Interviewer: The target is multifunctional methyltransferase subunit TRM112-like protein: MKLLTHNMLTSKCMKGVTVGYPLKINAFDVKVSEVDFNPEFVSRIIPKLDWNVLYNAAESIGQVEDMPKSIVDDYENNTDFLKKVHRVLLEVEVINGELVCPETGRKFPISNGIPNMLLNEDEV

The starting minibinder is: QHKSKRDKQVDYLYSQAYELADVMFGDKADEVMKKLGVSEILKKPPEKFETLAKIIVENPKLLQ

Predicted structure:
Amino acid sequence: MKLLTHNMLTSKCMKGVTVGYPLKINAFDVKVSEVDFNPEFVSRIIPKLDWNVLYNAAESIGQVEDMPKSIVDDYENNTDFLKKVHRVLLEVEVINGELVCPETGRKFPISNGIPNMLLNEDEV
Amino acid sequence: QHKSKRDKQVDYLYSQAYELADVMFGDKADEVMKKLGVSEILKKPPEKFETLAKIIVENPKLLQ
């Protein structure tokens, strides 16, 4: 699971859940792999992120490094900042672990980089 | 007007996949969702949806 995916996922479909966001990450295996850097793509997606959720997620799995706590001014022209975002969003991957609903404690397994967000009928 | 619990979950999973496609592809999100056949995949065994979310995020070149 890439942290871009984590930033978008909720457990809101679950019965009795009003927010279901952000999901807690319990990372068992984390891999960092090279992904081709596209500064225009990274610049486009930054405003679509919940930045605080991304920062806290990266920190919780030991991958925040020197990423700023807030989006820097004029970030489209700041290649060093865009590279930090690119690494955290797209190069860091939780291979095995679990996502945890913040309201119910329901665990969603991550296996081979894939989160299983499916609920049983009695949970919907 | 009454949706089954299965139909509610399918609608929700579709909306999550669409949000990922919108982040990745912007105004091409609808085309990506159609190309991948997301509606058909969500009618099948659950394990195929999990793969779909990964495909969307990891394949920025789906339309090229």

All structures and binding outcomes here are predictions, with no measurements behind them.

Is complex formation favoured or disfavoured by changing binder Glu58 to Ala?

Designer: Neither, the predictions say. On helix 4, Glu58 rests against target Lys2 but near the like-charged target Glu93. Alanine gives up both, and binder Lys54 loses its salt bridge to that glutamate, so relief and loss may cancel.

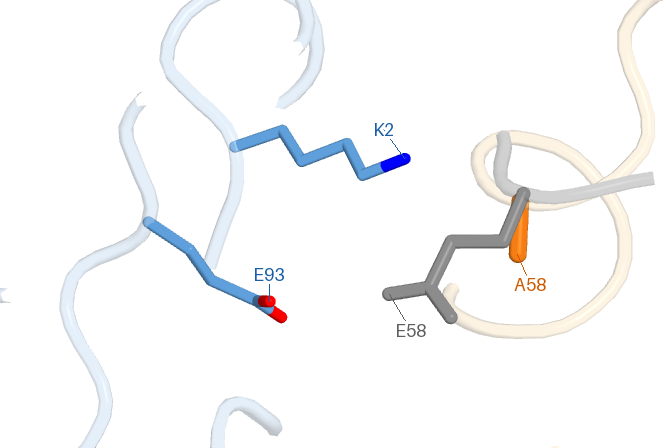
Glu58 to Ala beside target Lys2 and Glu93, with the old side chain gray, the new orange and target residues blue. The close-ups each come from a single predicted structure, whose polar contacts are dashed; the text goes by what most predictions agree on, which may be fewer bonds.

Interviewer: Would Glu58 to Gln hurt the binder's grip?

Designer: No, predicted binding holds steady. The neutral amide hydrogen-bonds to target Glu93 but leaves target Lys2, while binder Val23 loses target Leu4. The starting design remains the incumbent.

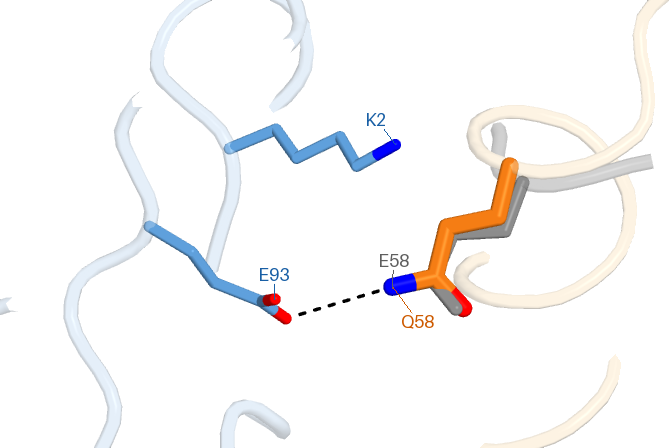
Glu58 to Gln, with target Lys2 and Glu93.

Interviewer: Does Glu50 to Gly represent an improvement?

Designer: Yes, a large predicted improvement, making this mutant the incumbent. Glu50, on helix 4, lies against target Ile114 and hydrogen-bonds to target Asn116; glycine only grazes target Ile114 and Pro115. However, binder Phe49 now meets target Leu9 and Met117, and binder Tyr12 gains a hydrogen bond to target Lys12's backbone. Removing the side chain may let its aromatic neighbour settle onto a hydrophobic patch.

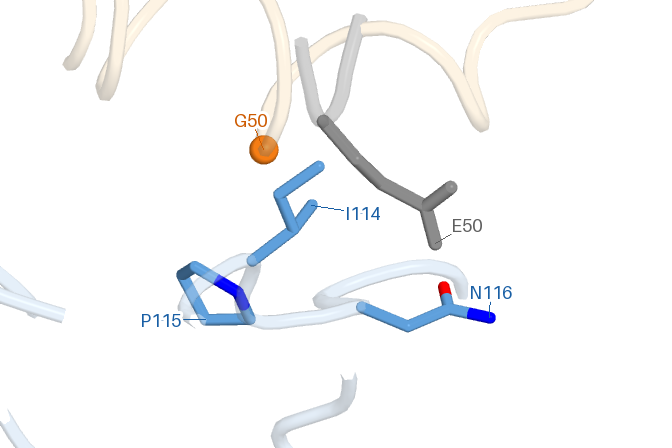
Glu50 to Gly, with target Ile114, Pro115 and Asn116.

Interviewer: How would binding shift with Leu13 to Ala plus Glu58 to Gln?

Designer: It is predicted to weaken greatly, so neither is kept. Position 13, on helix 1, loses its faint contact with target Met117, and binder Gln9 leaves target Cys13. Gln58 hydrogen-bonds to target Glu93, which loses its bridge to binder Lys54. Gln58 alone is neutral in the starting design, so I suspect Ala13, perhaps through poorer support of the helix.

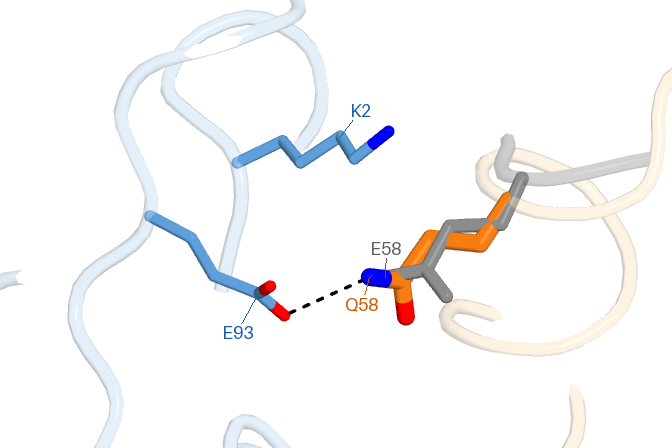
Glu58 to Gln near target Lys2 and Glu93.

Interviewer: How would you classify Tyr12 to His with Glu58 to Asp?

Designer: As affinity-enhancing in the predictions, and both carry forward. On helix 1, His12 keeps tyrosine's hydrogen bond to target Thr10's backbone and its contact with target Cys13, but drops the other hydrogen bonds. The shorter Asp58 forms a salt bridge with target Lys2. That pairing may help, though neither replacement is isolated.

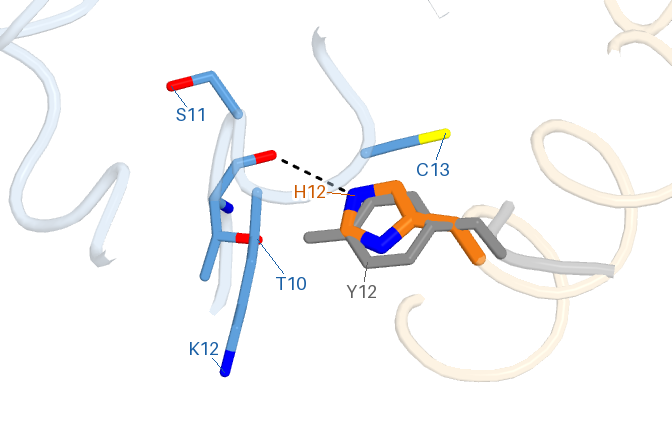
Tyr12 to His, with target Thr10, Lys12 and Cys13.

Interviewer: Is Gly50 to Phe tolerated without loss of affinity?

Designer: No, predicted affinity falls sharply, and glycine stays. The ring covers target Pro115 through Leu118, yet binder Phe49 loses target Leu9 and Met117. The added bulk apparently displaces more valuable packing.

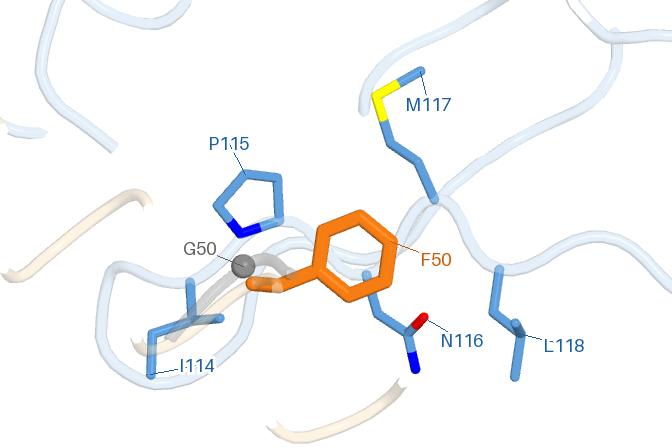
Gly50 to Phe, with target Ile114 through Leu118.

Interviewer: Does Ala53 to Val favour or disfavour the complex?

Designer: Neither, as modelled, so alanine stays. Either side chain on helix 4 merely brushes target Thr5. Binder His12 gains a hydrogen bond to target Thr10 and binder Leu20 reaches target Leu4, without evident benefit.

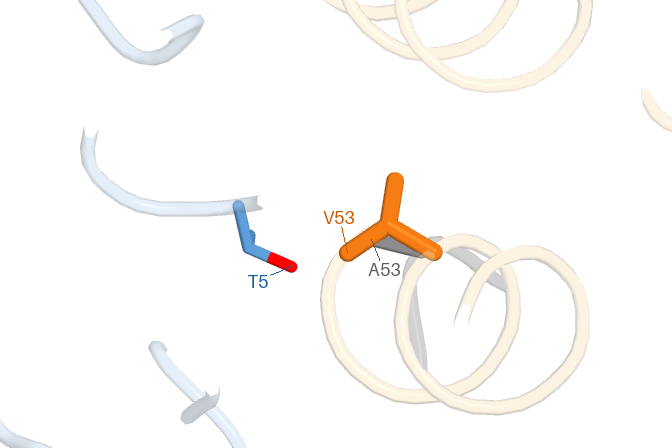
Ala53 to Val, with target Thr5.

Interviewer: Would Pro45 to Ser hurt the grip?

Designer: No, it is expected to improve it, and this mutant becomes the incumbent. Neither residue at this loop position keeps contact with the target, although binder Gln9 gains target Val124. Removing proline's backbone constraint might relax the loop, but the contacts leave the cause unclear.

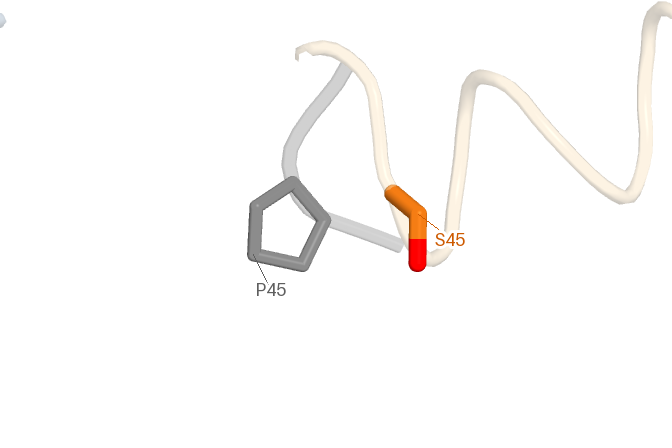
Pro45 to Ser, with no target residue near enough to draw.

Interviewer: Is Leu20 to Ser an improvement?

Designer: No, computed binding is neither better nor worse, and leucine stays. From helix 1 it presses against target Thr5 and Met8, whereas the small, polar serine hardly reaches that methionine. The contacts don't explain why this costs so little.

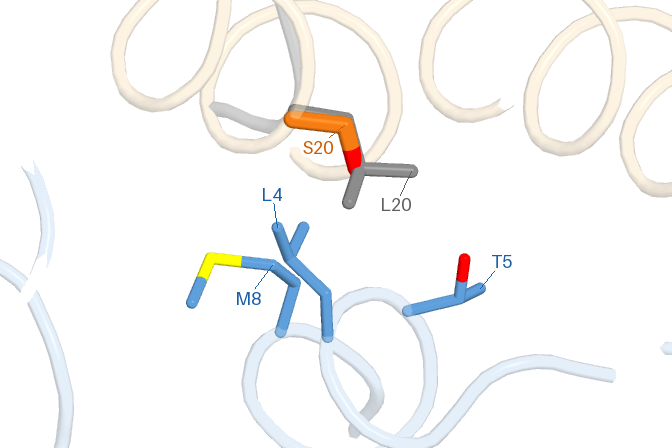
Leu20 to Ser, with target Leu4, Thr5 and Met8.

Interviewer: How would binding shift with Lys8 to Gln and Asp22 to Asn?

Designer: No shift is predicted, so the incumbent stands. On helix 1, position 8 still skims target Cys13 and Val124. Uncharged Asn22 loses the salt bridge to target Lys48 but keeps the backbone hydrogen bond, suggesting the charge is dispensable.

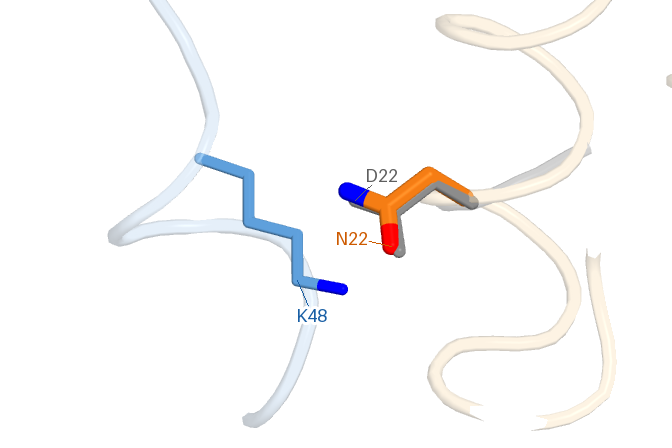
Asp22 to Asn, with target Lys48.

Interviewer: Is Gly50 to Trp affinity-enhancing, affinity-reducing or neutral?

Designer: Affinity-reducing, by prediction, and it is dropped. Tryptophan reaches target Leu9 and Pro115 through Met117, but binder Phe49 loses that methionine and binder His12 loses its bond to target Thr10's backbone. As with phenylalanine, a large ring seems to crowd its neighbour.

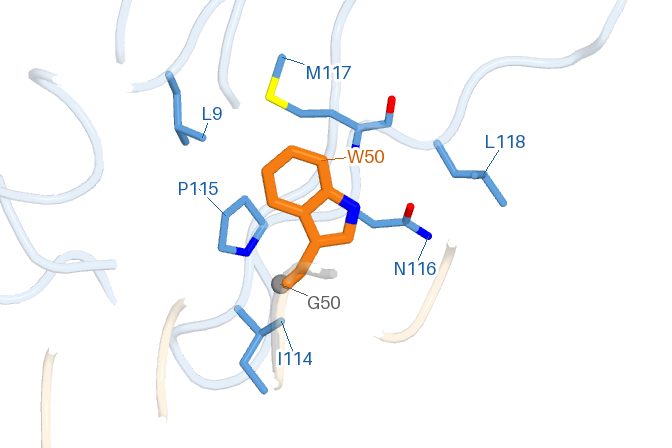
Gly50 to Trp, with target Leu9 and Ile114 through Leu118.

Interviewer: Are Lys8 to Phe and His12 to Val tolerated together?

Designer: Yes, with modelled affinity unchanged, though neither is adopted. Valine's side chain cannot hydrogen-bond to target Thr10 and instead leans on target Lys12 and Cys13. Phe8 meets that cysteine more fully than lysine does, so nonpolar packing may compensate.

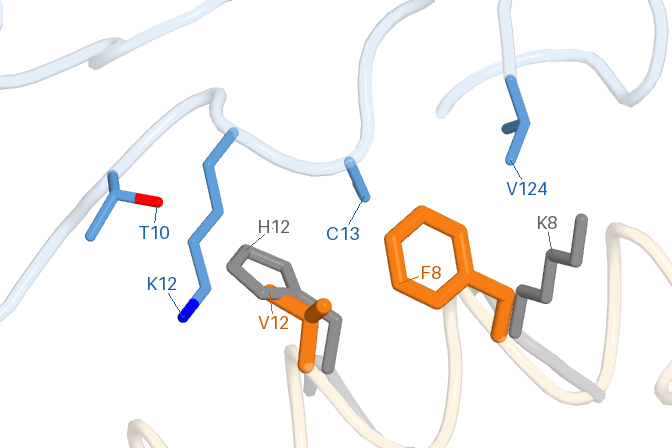
His12 to Val and Lys8 to Phe, with target Thr10, Lys12, Cys13 and Val124.

Interviewer: Is complex formation favoured by Gln9 to Leu?

Designer: It is predicted to be unaffected, so glutamine stays. On helix 1, Gln9 touches target Cys13, Leu119 and Val124 and hydrogen-bonds to that leucine's backbone. The replacement keeps only the packing with target Leu119, while binder Lys5 gains target Glu121. The hydrogen bond appears optional.

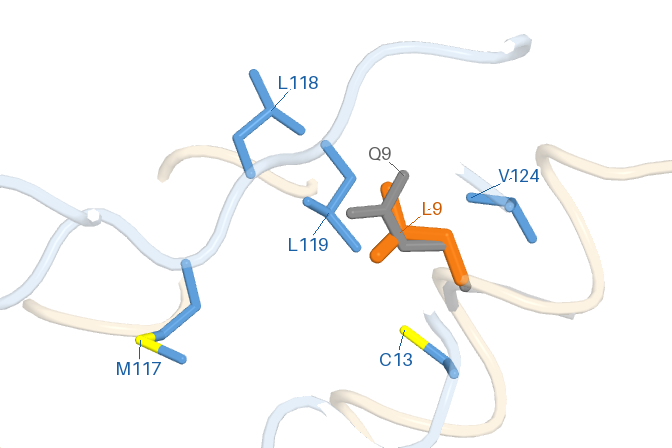
Gln9 to Leu, with target Cys13, Leu119 and Val124.

Interviewer: Would Gln9 to Ser with Gln16 to Val loosen the grip?

Designer: No, binding is expected to hold steady, and the incumbent remains. Serine falls short of target Leu119. Further along helix 1, Val16 loses glutamine's bond to target Thr10's backbone but keeps target Leu9 and adds target Met8. Hydrophobic gains may balance the polar losses.

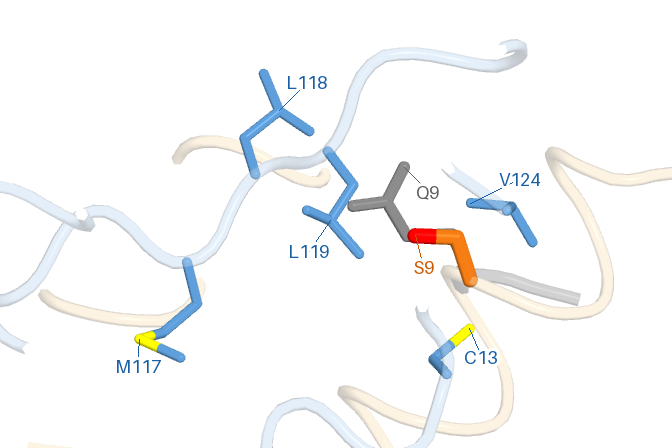
Gln9 to Ser, with target Cys13, Leu119 and Val124.

Interviewer: Does Val23 to Leu improve binding?

Designer: No, it is predicted to be about equal, so valine stays. Both reach from helix 1 to target Leu4, Met8, Ile45 and Lys48. Leu23 adds a backbone hydrogen bond to target Arg44, while binder Asp22 loses its own to target Lys48. This largely hydrophobic patch seems to accept either size.

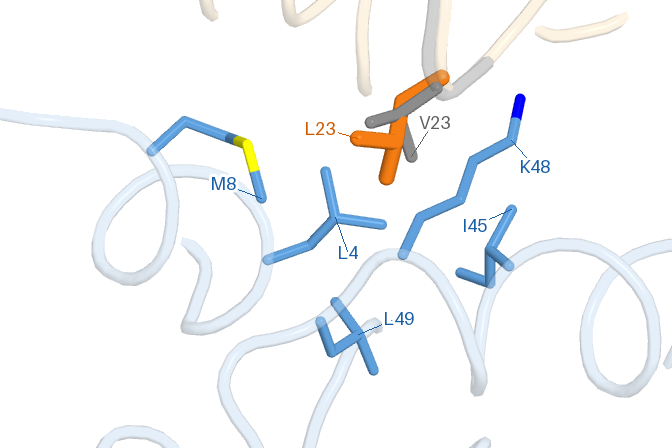
Val23 to Leu, with target Leu4, Met8, Ile45 and Lys48.

Interviewer: How would binding respond to Asp58 to Gln?

Designer: It would probably not shift, by the predictions, and aspartate stays. Glutamine trades the salt bridge with target Lys2 for simple packing and hydrogen-bonds to target Glu93. Binder Lys54 swaps its bridge to that glutamate for a bond to target Asn112's backbone. Reduced repulsion may offset the lost charge pairs.

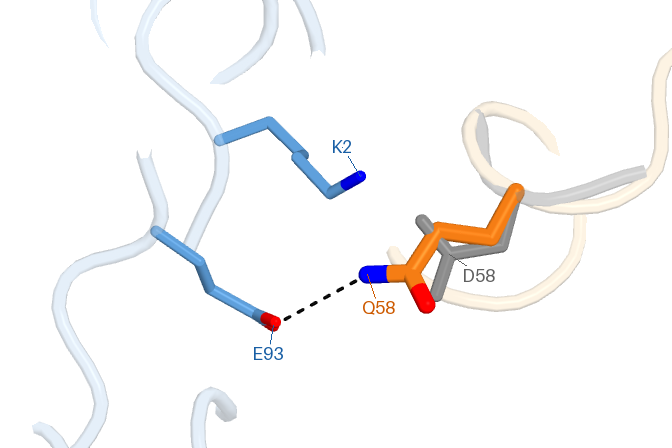
Asp58 to Gln, with target Lys2 and Glu93.

Interviewer: How would you classify Lys8 to Ile with Gln9 to Met?

Designer: Neutral for computed affinity, so neither carries forward. Ile8 firms up a marginal contact with target Val124. Met9 loses glutamine's hydrogen bond but lies along target Leu118 and Leu119, plausible partners for a flexible, nonpolar chain.

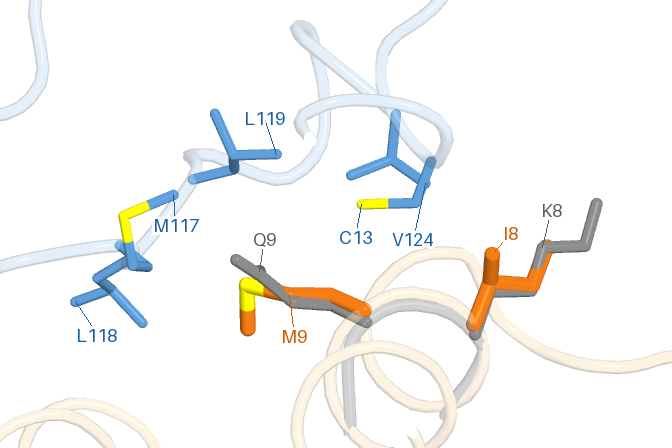
Gln9 to Met and Lys8 to Ile, with target Leu118, Leu119 and Val124.

Interviewer: Is Gln9 to Met tolerated alone?

Designer: Yes, with predicted affinity unchanged, leaving the incumbent in place. Methionine again settles on target Leu118 and Leu119, and binder Lys5 and Arg6 gain target Glu121. It evidently needs no help from Ile8.

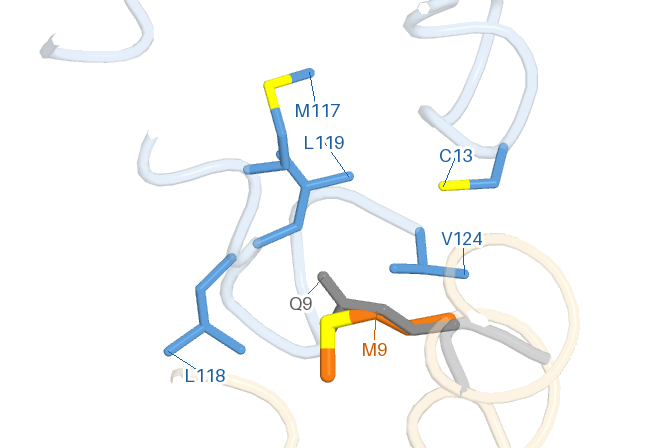
Gln9 to Met, with target Cys13, Leu118 and Leu119.

Interviewer: Do Lys5 to Trp and Lys8 to Leu favour or disfavour the complex?

Designer: Neither, as computed, and they are not kept. On helix 1, Trp5 removes a positive charge near target Lys15, keeps target Val124, adds target Asn120 and hydrogen-bonds to target Glu121. Leu8 also meets that valine, but binder Gln9 loses both it and target Cys13, perhaps cancelling the gains.

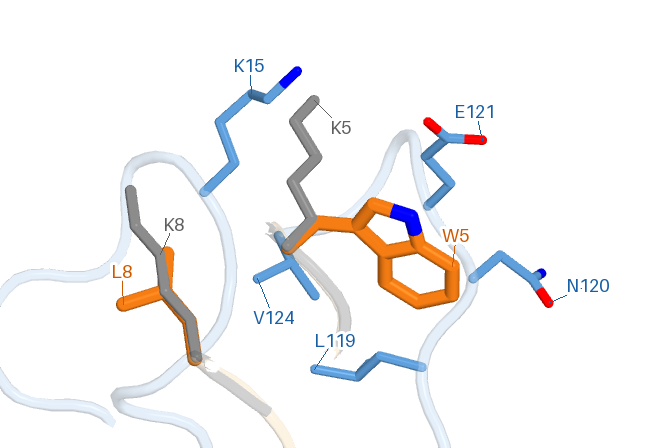
Lys5 to Trp and Lys8 to Leu, with target Lys15, Asn120, Glu121 and Val124.

Interviewer: Which design is best overall?

Designer: The mutant with His12, Ser45, Gly50 and Asp58, predicted to bind far better than the start, with a confidently modelled interface: QHKSKRDKQVDHLYSQAYELADVMFGDKADEVMKKLGVSEILKKSPEKFGTLAKIIVDNPKLLQ

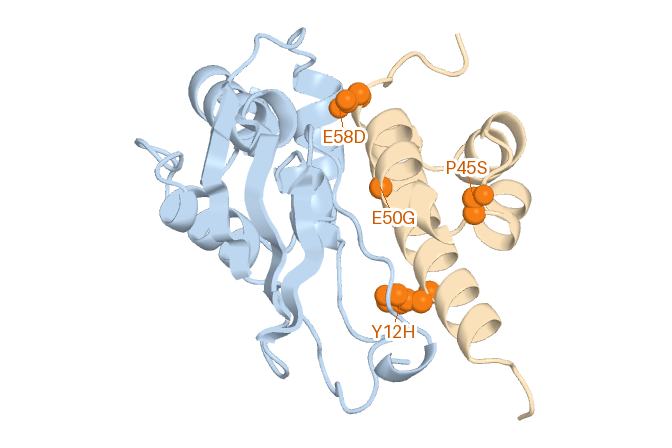
The final complex, with the target pale blue, the binder pale orange and changed side chains as orange spheres.

Interviewer: What does this target want from a binder?

Designer: Above all, the predictions favour glycine at binder position 50, apparently leaving room for Phe49 against target Leu9 and Met117. They also favour serine over proline at loop position 45, and His12 together with Asp58, which engage target Thr10 and Lys2 respectively.

On helix 1, nonpolar Leu20, Val23 and Met24 cover the target surface around Met8, Phe41 and Ile45, though position 20 accepts serine. Binder positions 5, 8, 9 and 16 accept polar or hydrophobic residues in the combinations tried, and added contacts there bring no predicted gain. The predictions argue against glutamate or large rings at 50 and, less certainly, against trimming binder Leu13.